# Nanobody variants against a plasmid maintenance system killer protein

The surface this nanobody covers is mostly helix, bordered by a short strand and a few loops, and it mixes aromatic side chains with charged ones. It belongs to a bacterial plasmid maintenance system killer protein.

Target sequence: MDFRFSNKDLEKLYVDGKSKKYRLPNDIIDKFFARIQQIEAAKDIYDLWNDGGLNFEKLKGTESRYSMRLKLKYRLEMLIEWKNNEKSIGEFIIEEISNHYS

Starting nanobody: EVQLVESGGGLVQPGGSLTLSCAASGFSKGSKWWAWYRQAPGKKRELVAGIGSRGYTTYMDSVKGRFTISRDNAKNSVYLQMNSLRAEDTAVYYCARPSAGPRRKRRTDHWGQGTLVTVSS

A model of the two together, with the target as the first chain:
Amino acid sequence: MDFRFSNKDLEKLYVDGKSKKYRLPNDIIDKFFARIQQIEAAKDIYDLWNDGGLNFEKLKGTESRYSMRLKLKYRLEMLIEWKNNEKSIGEFIIEEISNHYS
Amino acid sequence: EVQLVESGGGLVQPGGSLTLSCAASGFSKGSKWWAWYRQAPGKKRELVAGIGSRGYTTYMDSVKGRFTISRDNAKNSVYLQMNSLRAEDTAVYYCARPSAGPRRKRRTDHWGQGTLVTVSS
């Protein structure tokens, strides 16, 4: 599925493997890359939903915010812009790497 | 100047194996990510596999368990081992560095000439 970044720091992390804003452990950065590649490779939302290793979930109390587990307490957060009425195919807007629990 | 050279494609029967190679020149040492893409005639280019700086790998679902991406940092090279090949794997394969822009109209695809893989009896 298609994706984009909501900010240039996340794009730089994806393209260059480093970013001044995202000073993360290297294994978290590798997991970030892997999650973006899994989103691109997915045919539809069910490819992500059915992969238990992603822990892909809609964030409680939000309309359109989702997250995936990176490693430990790090998660990748995104919005989805749906392309069909069934809400099975969409464009992912990569928003944040969060490190508070959840 | 950056160059990517793919090799190892060819004609193979269903159930066969191929190893694709990609050698890079002009990259600064410490390039962080590599990917293999493929494009069949009349189809959209799709990501096949990716490998991170520390060797973390990801695969599209249809190739999991059949394809293995690897890298050799000393040779500045990335490889794709393809086993149990199927007709649906027929495509031109490209190695690439991630060059995705934040939006489709600004996305810049950067890959070499590609190497053709044909799976046919």
């Amino acid at each position: 599925m298609d994706f984009r970044f909501s900010n240039k720091d996340l794009e730089k992390l994806y393209v260059d493997g480093k970013s001044k804003k995202y000073r993360l452990p290297n294994d978290i950065i590798d997991k970030f890359f892997a999650r973006i590649q899994q989103i691109e490779a997915a045919k539809d939302i069910y490819d992500l939903w059915n992969d238990g290793g992603l822990n892909f979930e809609k964030l409680k109390g939000t309309e359109s915010r989702y997250s995936m587990r990176l490693k430990l307490k790090y998660r990748l957060e995104m919005l989805i812009e749906w392309k069909n009425n069934e809400k099975s195919i969409g464009e992912f807007i990569i928003e944040e790497i969060s490190n508070h629990y959840s | 100047e950056v160059q990517l050279v793919e090799s190892g494609g060819g004609l193979v029967q269903p159930g066969g194996s191929l190893t694709l190679s990609c050698a890079a020149s002009g990259f600064s040492k410490g390039s962080k990510w590599w990917a293999w893409y493929r494009q069949a005639p009349g189809k959209k280019r799709e990501l096949v596999a990716g490998i991170g700086s520390r060797g973390y790998t990801t695969y599209m679902d249809s190739v999991k368990g059949r394809f293995t991406i690897s890298r050799d940092n000393a040779k500045n090279s990335v490889y794709l081992q393809m086993n149990s090949l199927r007709a649906e794997d027929t495509a031109v394969y490209y190695c690439a560095r991630p060059s995705a822009g934040p939006r489709r109209k600004r996305r810049t695809d950067h890959w070499g000439q590609g190497t053709l893989v044909t799976v046919s009896s």

All structures and binding outcomes here come from computation, not experiment. Numbering runs sequentially along each chain, with no antibody scheme. Changes are always in the binder, and each mutant is compared with the reference, the best design so far.

## Gly101Pro + Arg103Glu

Both positions lie in CDR3, the third binding loop, and neither holds steadily to the target. The binder with these changes is a weaker predicted hit than the reference. It cannot be placed reliably on the target, and a stiffened loop or the reversed charge could be responsible.

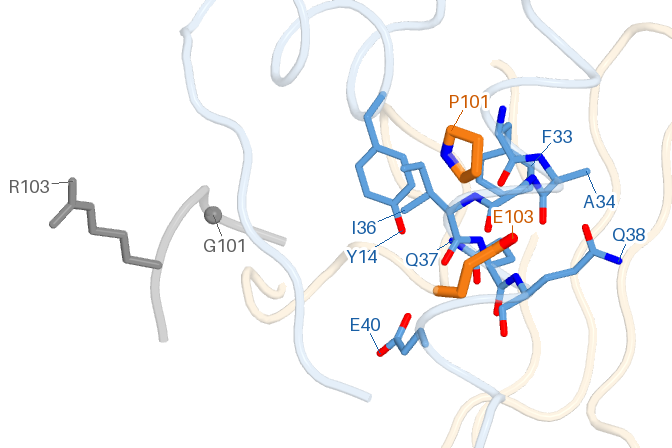
Gly101Pro + Arg103Glu is overlaid on the reference pose near target Tyr14, Phe33 and Gln37, with old side chains gray, new ones orange and target residues blue. Only one of the repeated predictions is pictured each time, with dashes for its possible hydrogen bonds; the discussion ignores those that don't recur across predictions.

## Ser53Thr + Arg104Lys

Ser53 in CDR2 grazes target Asp30, while Arg104 in CDR3 has no lasting partner. With these changes in place, the binder is predicted to underperform the reference. Its position is uncertain, and the contacts do not explain why such conservative swaps should hurt.

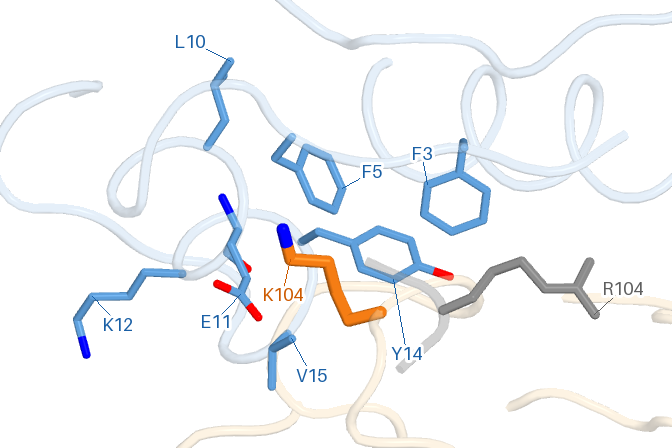
Arg104Lys is overlaid on the reference pose with target Phe5, Glu11 and Tyr14.

## Pro102Tyr + Arg104Asp + Arg107Gly

None of these CDR3 residues engages the target consistently. Together, the changes compromise predicted affinity. No dependable binding geometry emerges, perhaps because losing a proline and gaining a glycine loosens the loop, or because positive charge is lost.

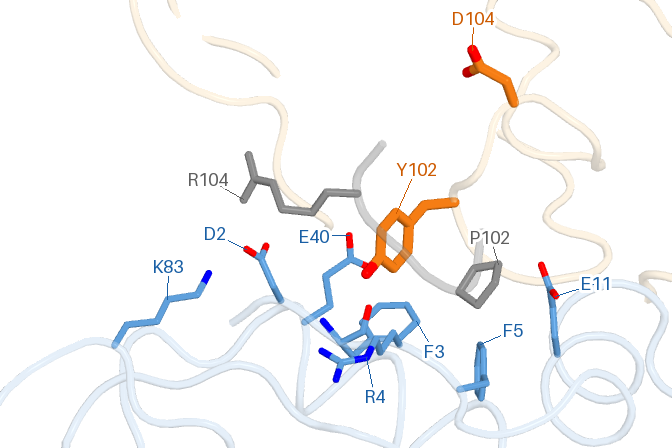
Pro102Tyr and Arg104Asp are overlaid on the reference pose with target Arg4, Phe5 and Glu11.

## Gly50Tyr + Arg107Gly

Neither Gly50 in CDR2 nor Arg107 in CDR3 has a stable target contact. This variant is predicted to bind less strongly than the reference. Its placement is unresolved, though a tyrosine ring may need room that glycine does not.

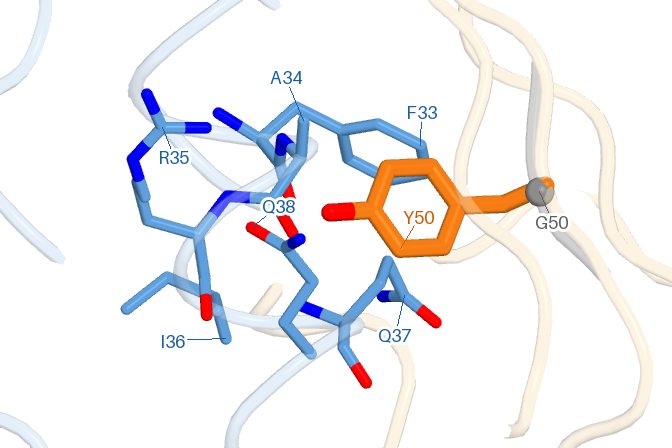
Gly50Tyr is superimposed on the reference pose beside target Phe33, Ala34 and Gln37.

## Gly50His + Tyr56Asp

In CDR2, Gly50 has no regular partner and Tyr56 rests against target Lys31. Modelled binding after these changes moves downward. The new contacts are unclear, so crowding at position 50 and loss of the ring at 56 both remain plausible causes.

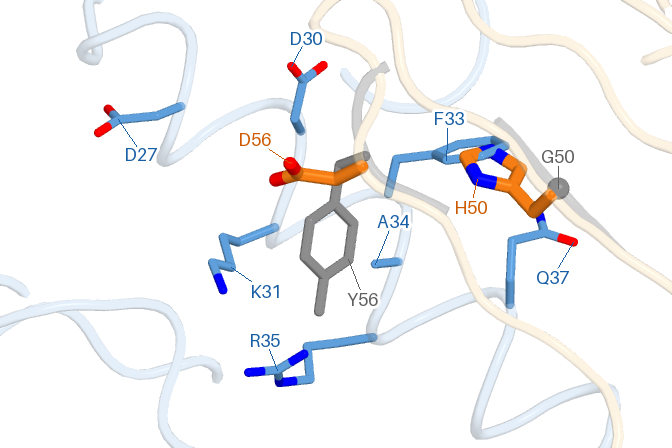
Gly50His + Tyr56Asp is overlaid on the reference pose near target Asp30, Lys31 and Phe33.

## Ser53Gln + Thr58Ile + Arg104Ser

In CDR2, Ser53 brushes target Asp30 and Thr58 brushes target Ala34, while Arg104 has no steady contact. This mutant is a weaker predicted hit than the reference. It has no trustworthy docked position, and the missing threonine hydroxyl is only one possible reason.

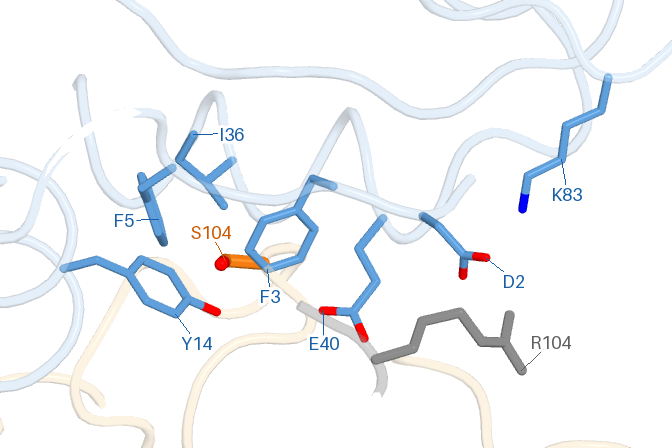
Arg104Ser is superimposed on the reference pose with target Phe3, Phe5 and Glu40.

## Ser53Thr + Thr58Asn + Arg104His

The same positions change, again with only light contacts to target Asp30 and Ala34 at stake. The binder is expected to underperform the reference. Its orientation is uncertain, and keeping position 58 polar is apparently not enough in this combination.

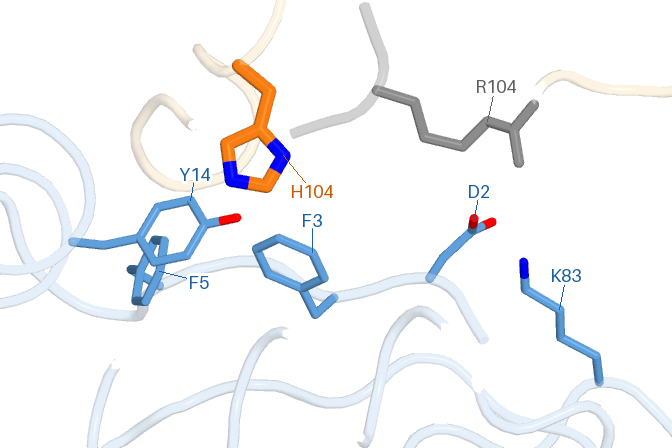
Arg104His is overlaid on the reference pose with target Phe3, Phe5 and Tyr14.

## Ser53Asp + Arg107His

Ser53 sits at the edge of target Asp30, and Arg107 has no fixed partner. Introduced together, these changes lower the computed affinity. The complex is poorly defined, but an aspartate beside the target's aspartate could be repelled.

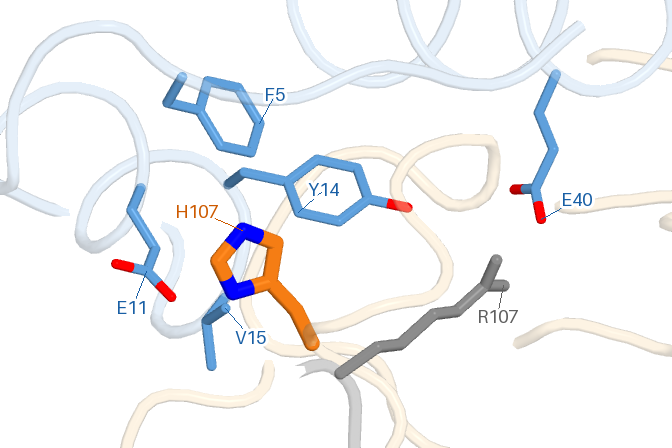
Arg107His is superimposed on the reference pose with target Glu11, Tyr14 and Glu40.

## Trp33Asp + Arg54Gly

Trp33 in CDR1 lies against target Tyr14, Ile29 and Phe33, and Arg54 in CDR2 meets target Asn26. The changes leave a weaker predicted binder, so the starting design remains the reference. No reliable contacts can be read. A charge facing that hydrophobic patch may be costly, as may removing the arginine side chain.

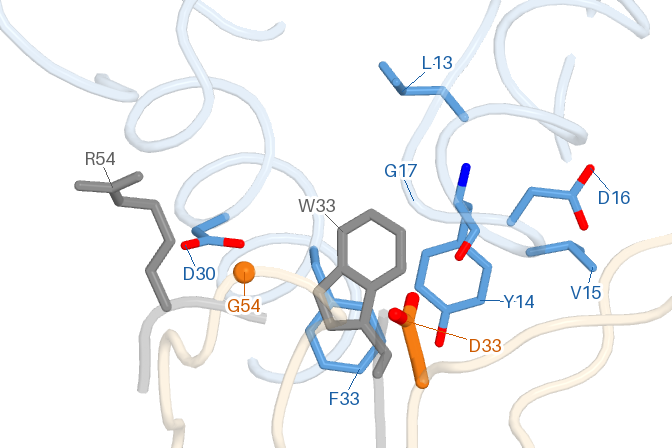
Trp33Asp + Arg54Gly is shown with target Tyr14, Asp30 and Phe33.

## Ser53Ala + Ala100Gly + Pro102Arg

Ser53 grazes target Asp30. In CDR3, Ala100 grazes target Val15 and Pro102 has no steady partner. This variant is predicted to bind more strongly, and it becomes the reference.

The binder shifts on the surface. Ala53 has no lasting contact, Gly100 lightly meets target Glu11 and Val15, and Arg102 just reaches target Phe3, Arg4 and Glu91. Firmer links appear elsewhere: binder Lys32 forms a salt bridge with target Asp16, binder Trp33 hydrogen-bonds to the backbone of target Tyr14, and framework Tyr37 hydrogen-bonds to target Glu40. The benefit seems to come from this repositioning, and no single change can be credited.

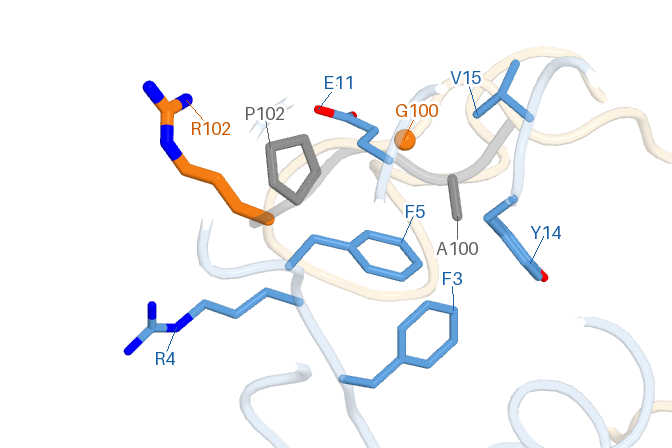
Ala100Gly and Pro102Arg are shown with target Phe3, Arg4, Glu11 and Val15.

## Ser31His + Lys32Asn

Both CDR1 residues hold target Asp16, Ser31 by a hydrogen bond to its backbone and Lys32 by the salt bridge. Predicted binding moves downward from the reference. The mutant's placement is doubtful, but neutral asparagine cannot keep a salt bridge, and histidine may fit poorly in serine's place.

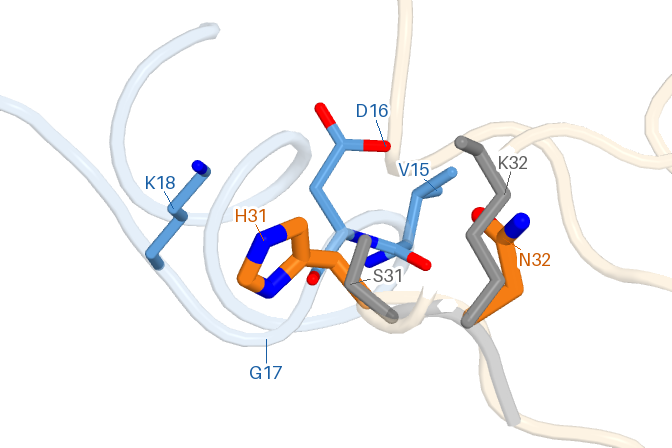
Ser31His + Lys32Asn is overlaid on the reference pose beside target Val15, Asp16 and Gly17.

## Trp33Gly + Gly101Lys

Trp33 now covers target Tyr14, Val15 and Phe33 and hydrogen-bonds to the Tyr14 backbone. Gly101 only skims target Arg4. The binder with these changes is a far stronger predicted hit and takes over as the reference.

The binder moves again. Gly33 keeps just a faint contact with target Val15, while Lys101 lies along target Arg4 and makes a backbone-to-backbone hydrogen bond with Phe5 in the target's strand. CDR2 settles in too, with Ala53 against target Asp16, Arg54 against target Ile29 and Thr58 against target Phe33.

Removing the bulky tryptophan may let the loops seat better. Yet Trp33Asp also removes it, in a mutant that fares worse, so the replacement and the accompanying changes probably matter.

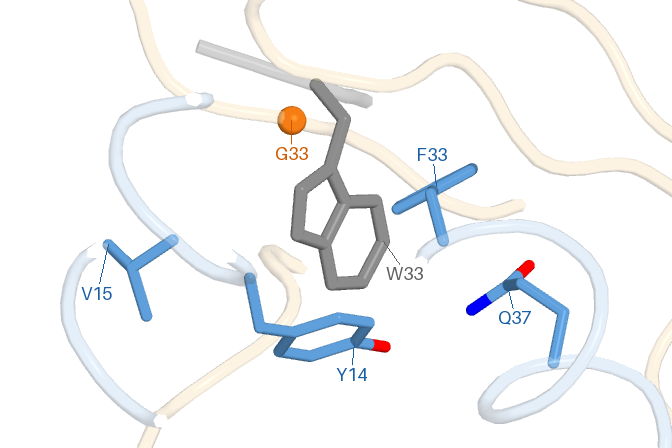
Trp33Gly is shown with target Tyr14, Val15 and Phe33.

## Gly52Tyr + Gly100Asn

Gly52 in CDR2 is just within reach of target Phe33, and Gly100 skims target Phe5, Glu11 and Val15. With these changes in place, the binder is predicted to fall far short of the reference. No convincing arrangement emerges. Both glycines lie close to the target and may leave little room for larger side chains.

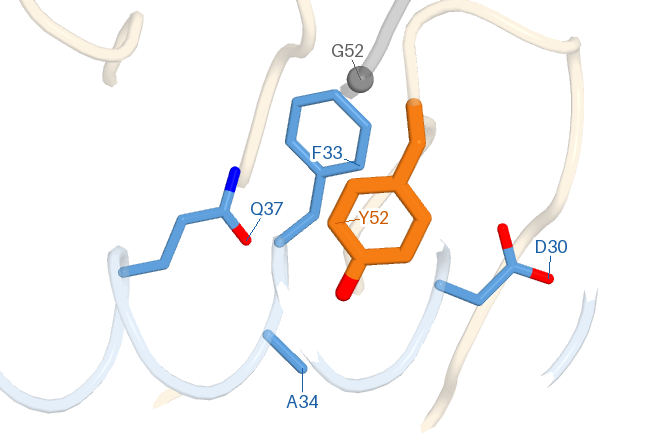
Gly52Tyr is shown with target Asp30, Phe33 and Ala34.

## Gly52Phe + Pro98Trp

Gly52 borders target Phe33, and Pro98 in CDR3 leans on target Tyr14. This pair of changes severely compromises predicted affinity. The docking is uncertain. Although aromatic rings often pair well, these probably crowd an already close fit.

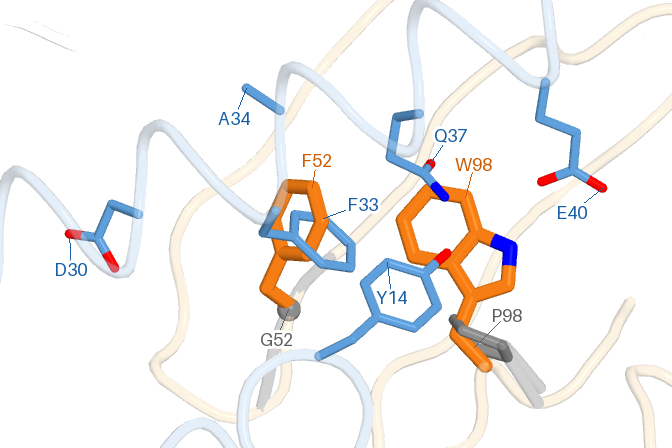
Gly52Phe + Pro98Trp is superimposed on the reference pose near target Tyr14, Phe33 and Gln37.

## Tyr56Lys + Arg102Tyr

Tyr56 contacts target Asp30 and Ala34 and hydrogen-bonds to target Lys31. Arg102 lies across target Phe5, Asn7 and Lys8, with a salt bridge to target Glu11. The changes leave a stronger predicted binder, which becomes the reference.

Lys56 rests on target Asp30 and Phe33. Tyr102 keeps the arginine's packing partners but gives up its salt bridge. Meanwhile, the backbone of binder Lys101 hydrogen-bonds to target Glu11, and binder Arg107 gains a salt bridge with target Glu40. Lysine may suit the acidic Asp30, and a neutral ring may sit more comfortably beside target Lys8, but the two effects cannot be separated.

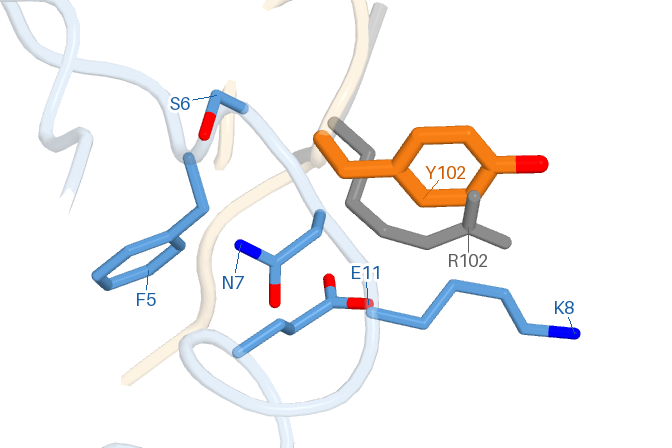
Arg102Tyr is shown with target Phe5, Asn7, Lys8 and Glu11.

## Lys56Tyr + Arg103Thr

Lys56 lies against target Asp30 and Phe33, while Arg103 brushes target Arg4. This variant is expected to bind less strongly than the reference.

Tyr56 contacts target Asp30 and Ala34, and Thr103 makes a backbone hydrogen bond to target Arg4. Elsewhere, binder Glu46 loses its salt bridge with target Lys43, binder Leu47 leaves target Ala41, and binder Arg54 leaves target Gly17. These losses may outweigh the new bond. The result fits a preference for lysine at 56 without isolating it.

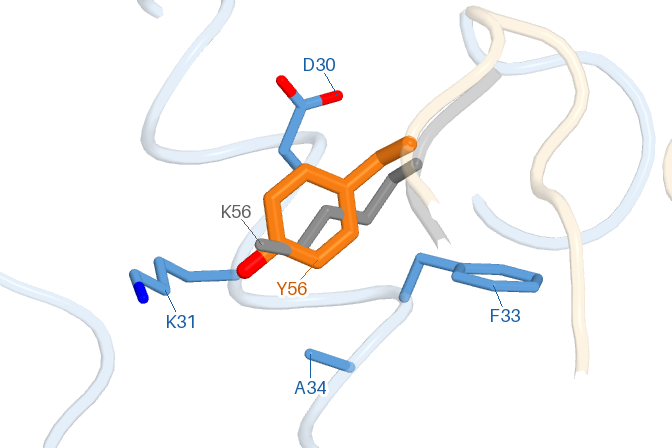
Lys56Tyr is shown with target Asp30, Lys31, Phe33 and Ala34.

## Gly52Lys + Arg54His + Tyr102Ile

Gly52 grazes target Phe33, and Tyr102 covers target Phe5, Asn7 and Lys8. Arg54 nestles among target Gly17, Asn26 and Ile29, hydrogen-bonding to Asn26 and forming a salt bridge with target Asp30. Modelled binding moves sharply downward, and the reference stands. With no reliable structure to inspect, the candidate causes are crowding at 52, histidine's shorter reach and weaker charge at 54, and the lost ring at 102.

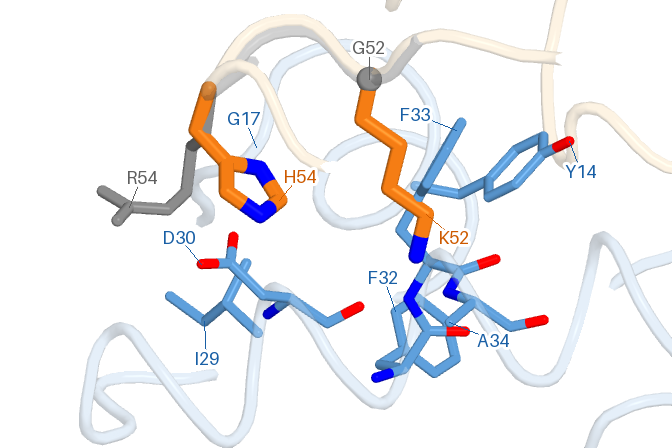
Gly52Lys and Arg54His are overlaid on the reference pose near target Gly17, Ile29, Asp30 and Phe33.

## Trp33Gly + Ser53Ala + Tyr56Lys + Ala100Gly + Gly101Lys + Pro102Tyr

The best design in the series carries these changes. It is predicted to bind far better than the start, and its interface is modelled with confidence.

Final nanobody: EVQLVESGGGLVQPGGSLTLSCAASGFSKGSKGWAWYRQAPGKKRELVAGIGARGKTTYMDSVKGRFTISRDNAKNSVYLQMNSLRAEDTAVYYCARPSGKYRRKRRTDHWGQGTLVTVSS

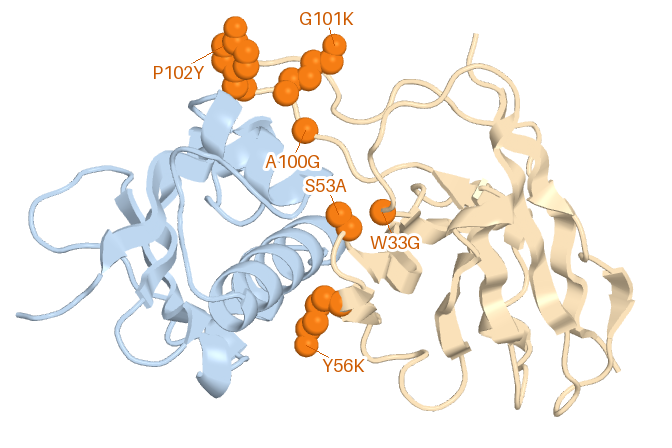
The whole complex shows the target in pale blue and the binder in pale orange, with side chains that differ from the start as orange spheres.

## What this target wants from a binder

The predictions favor a CDR3 that runs against the target's strand. Lys101 bonds through its backbone to target Phe5 and Glu11, a tyrosine at 102 covers target Phe5, Asn7 and Lys8, and Arg104 lies against target Arg4. Compact Pro98 meets target Tyr14 and Phe33.

Along the helices, they favor long, positive side chains near acidic ones: binder Arg54 and Lys56 at target Asp30, and binder Arg107 at target Glu40. Small binder residues fill in, with Ser31 bonding to the backbone of target Val15, Thr58 bonding to target Gln37 and Ala53 touching target Asp16. The framework contributes too, through Tyr37 at target Glu40, acidic Glu46 at target Lys43, and hydrophobic Leu47 across target Gln37, Glu40 and Ala41.

The best-ranked design has glycine at binder positions 33, 50, 52 and 100. Because every mutant combines changes, advice on single positions is an inference. Still, the predictions argue against acidic residues at 33 or 53, against shortening Arg54, and above all against bulk at 52, where every mutant with a large side chain fares far worse.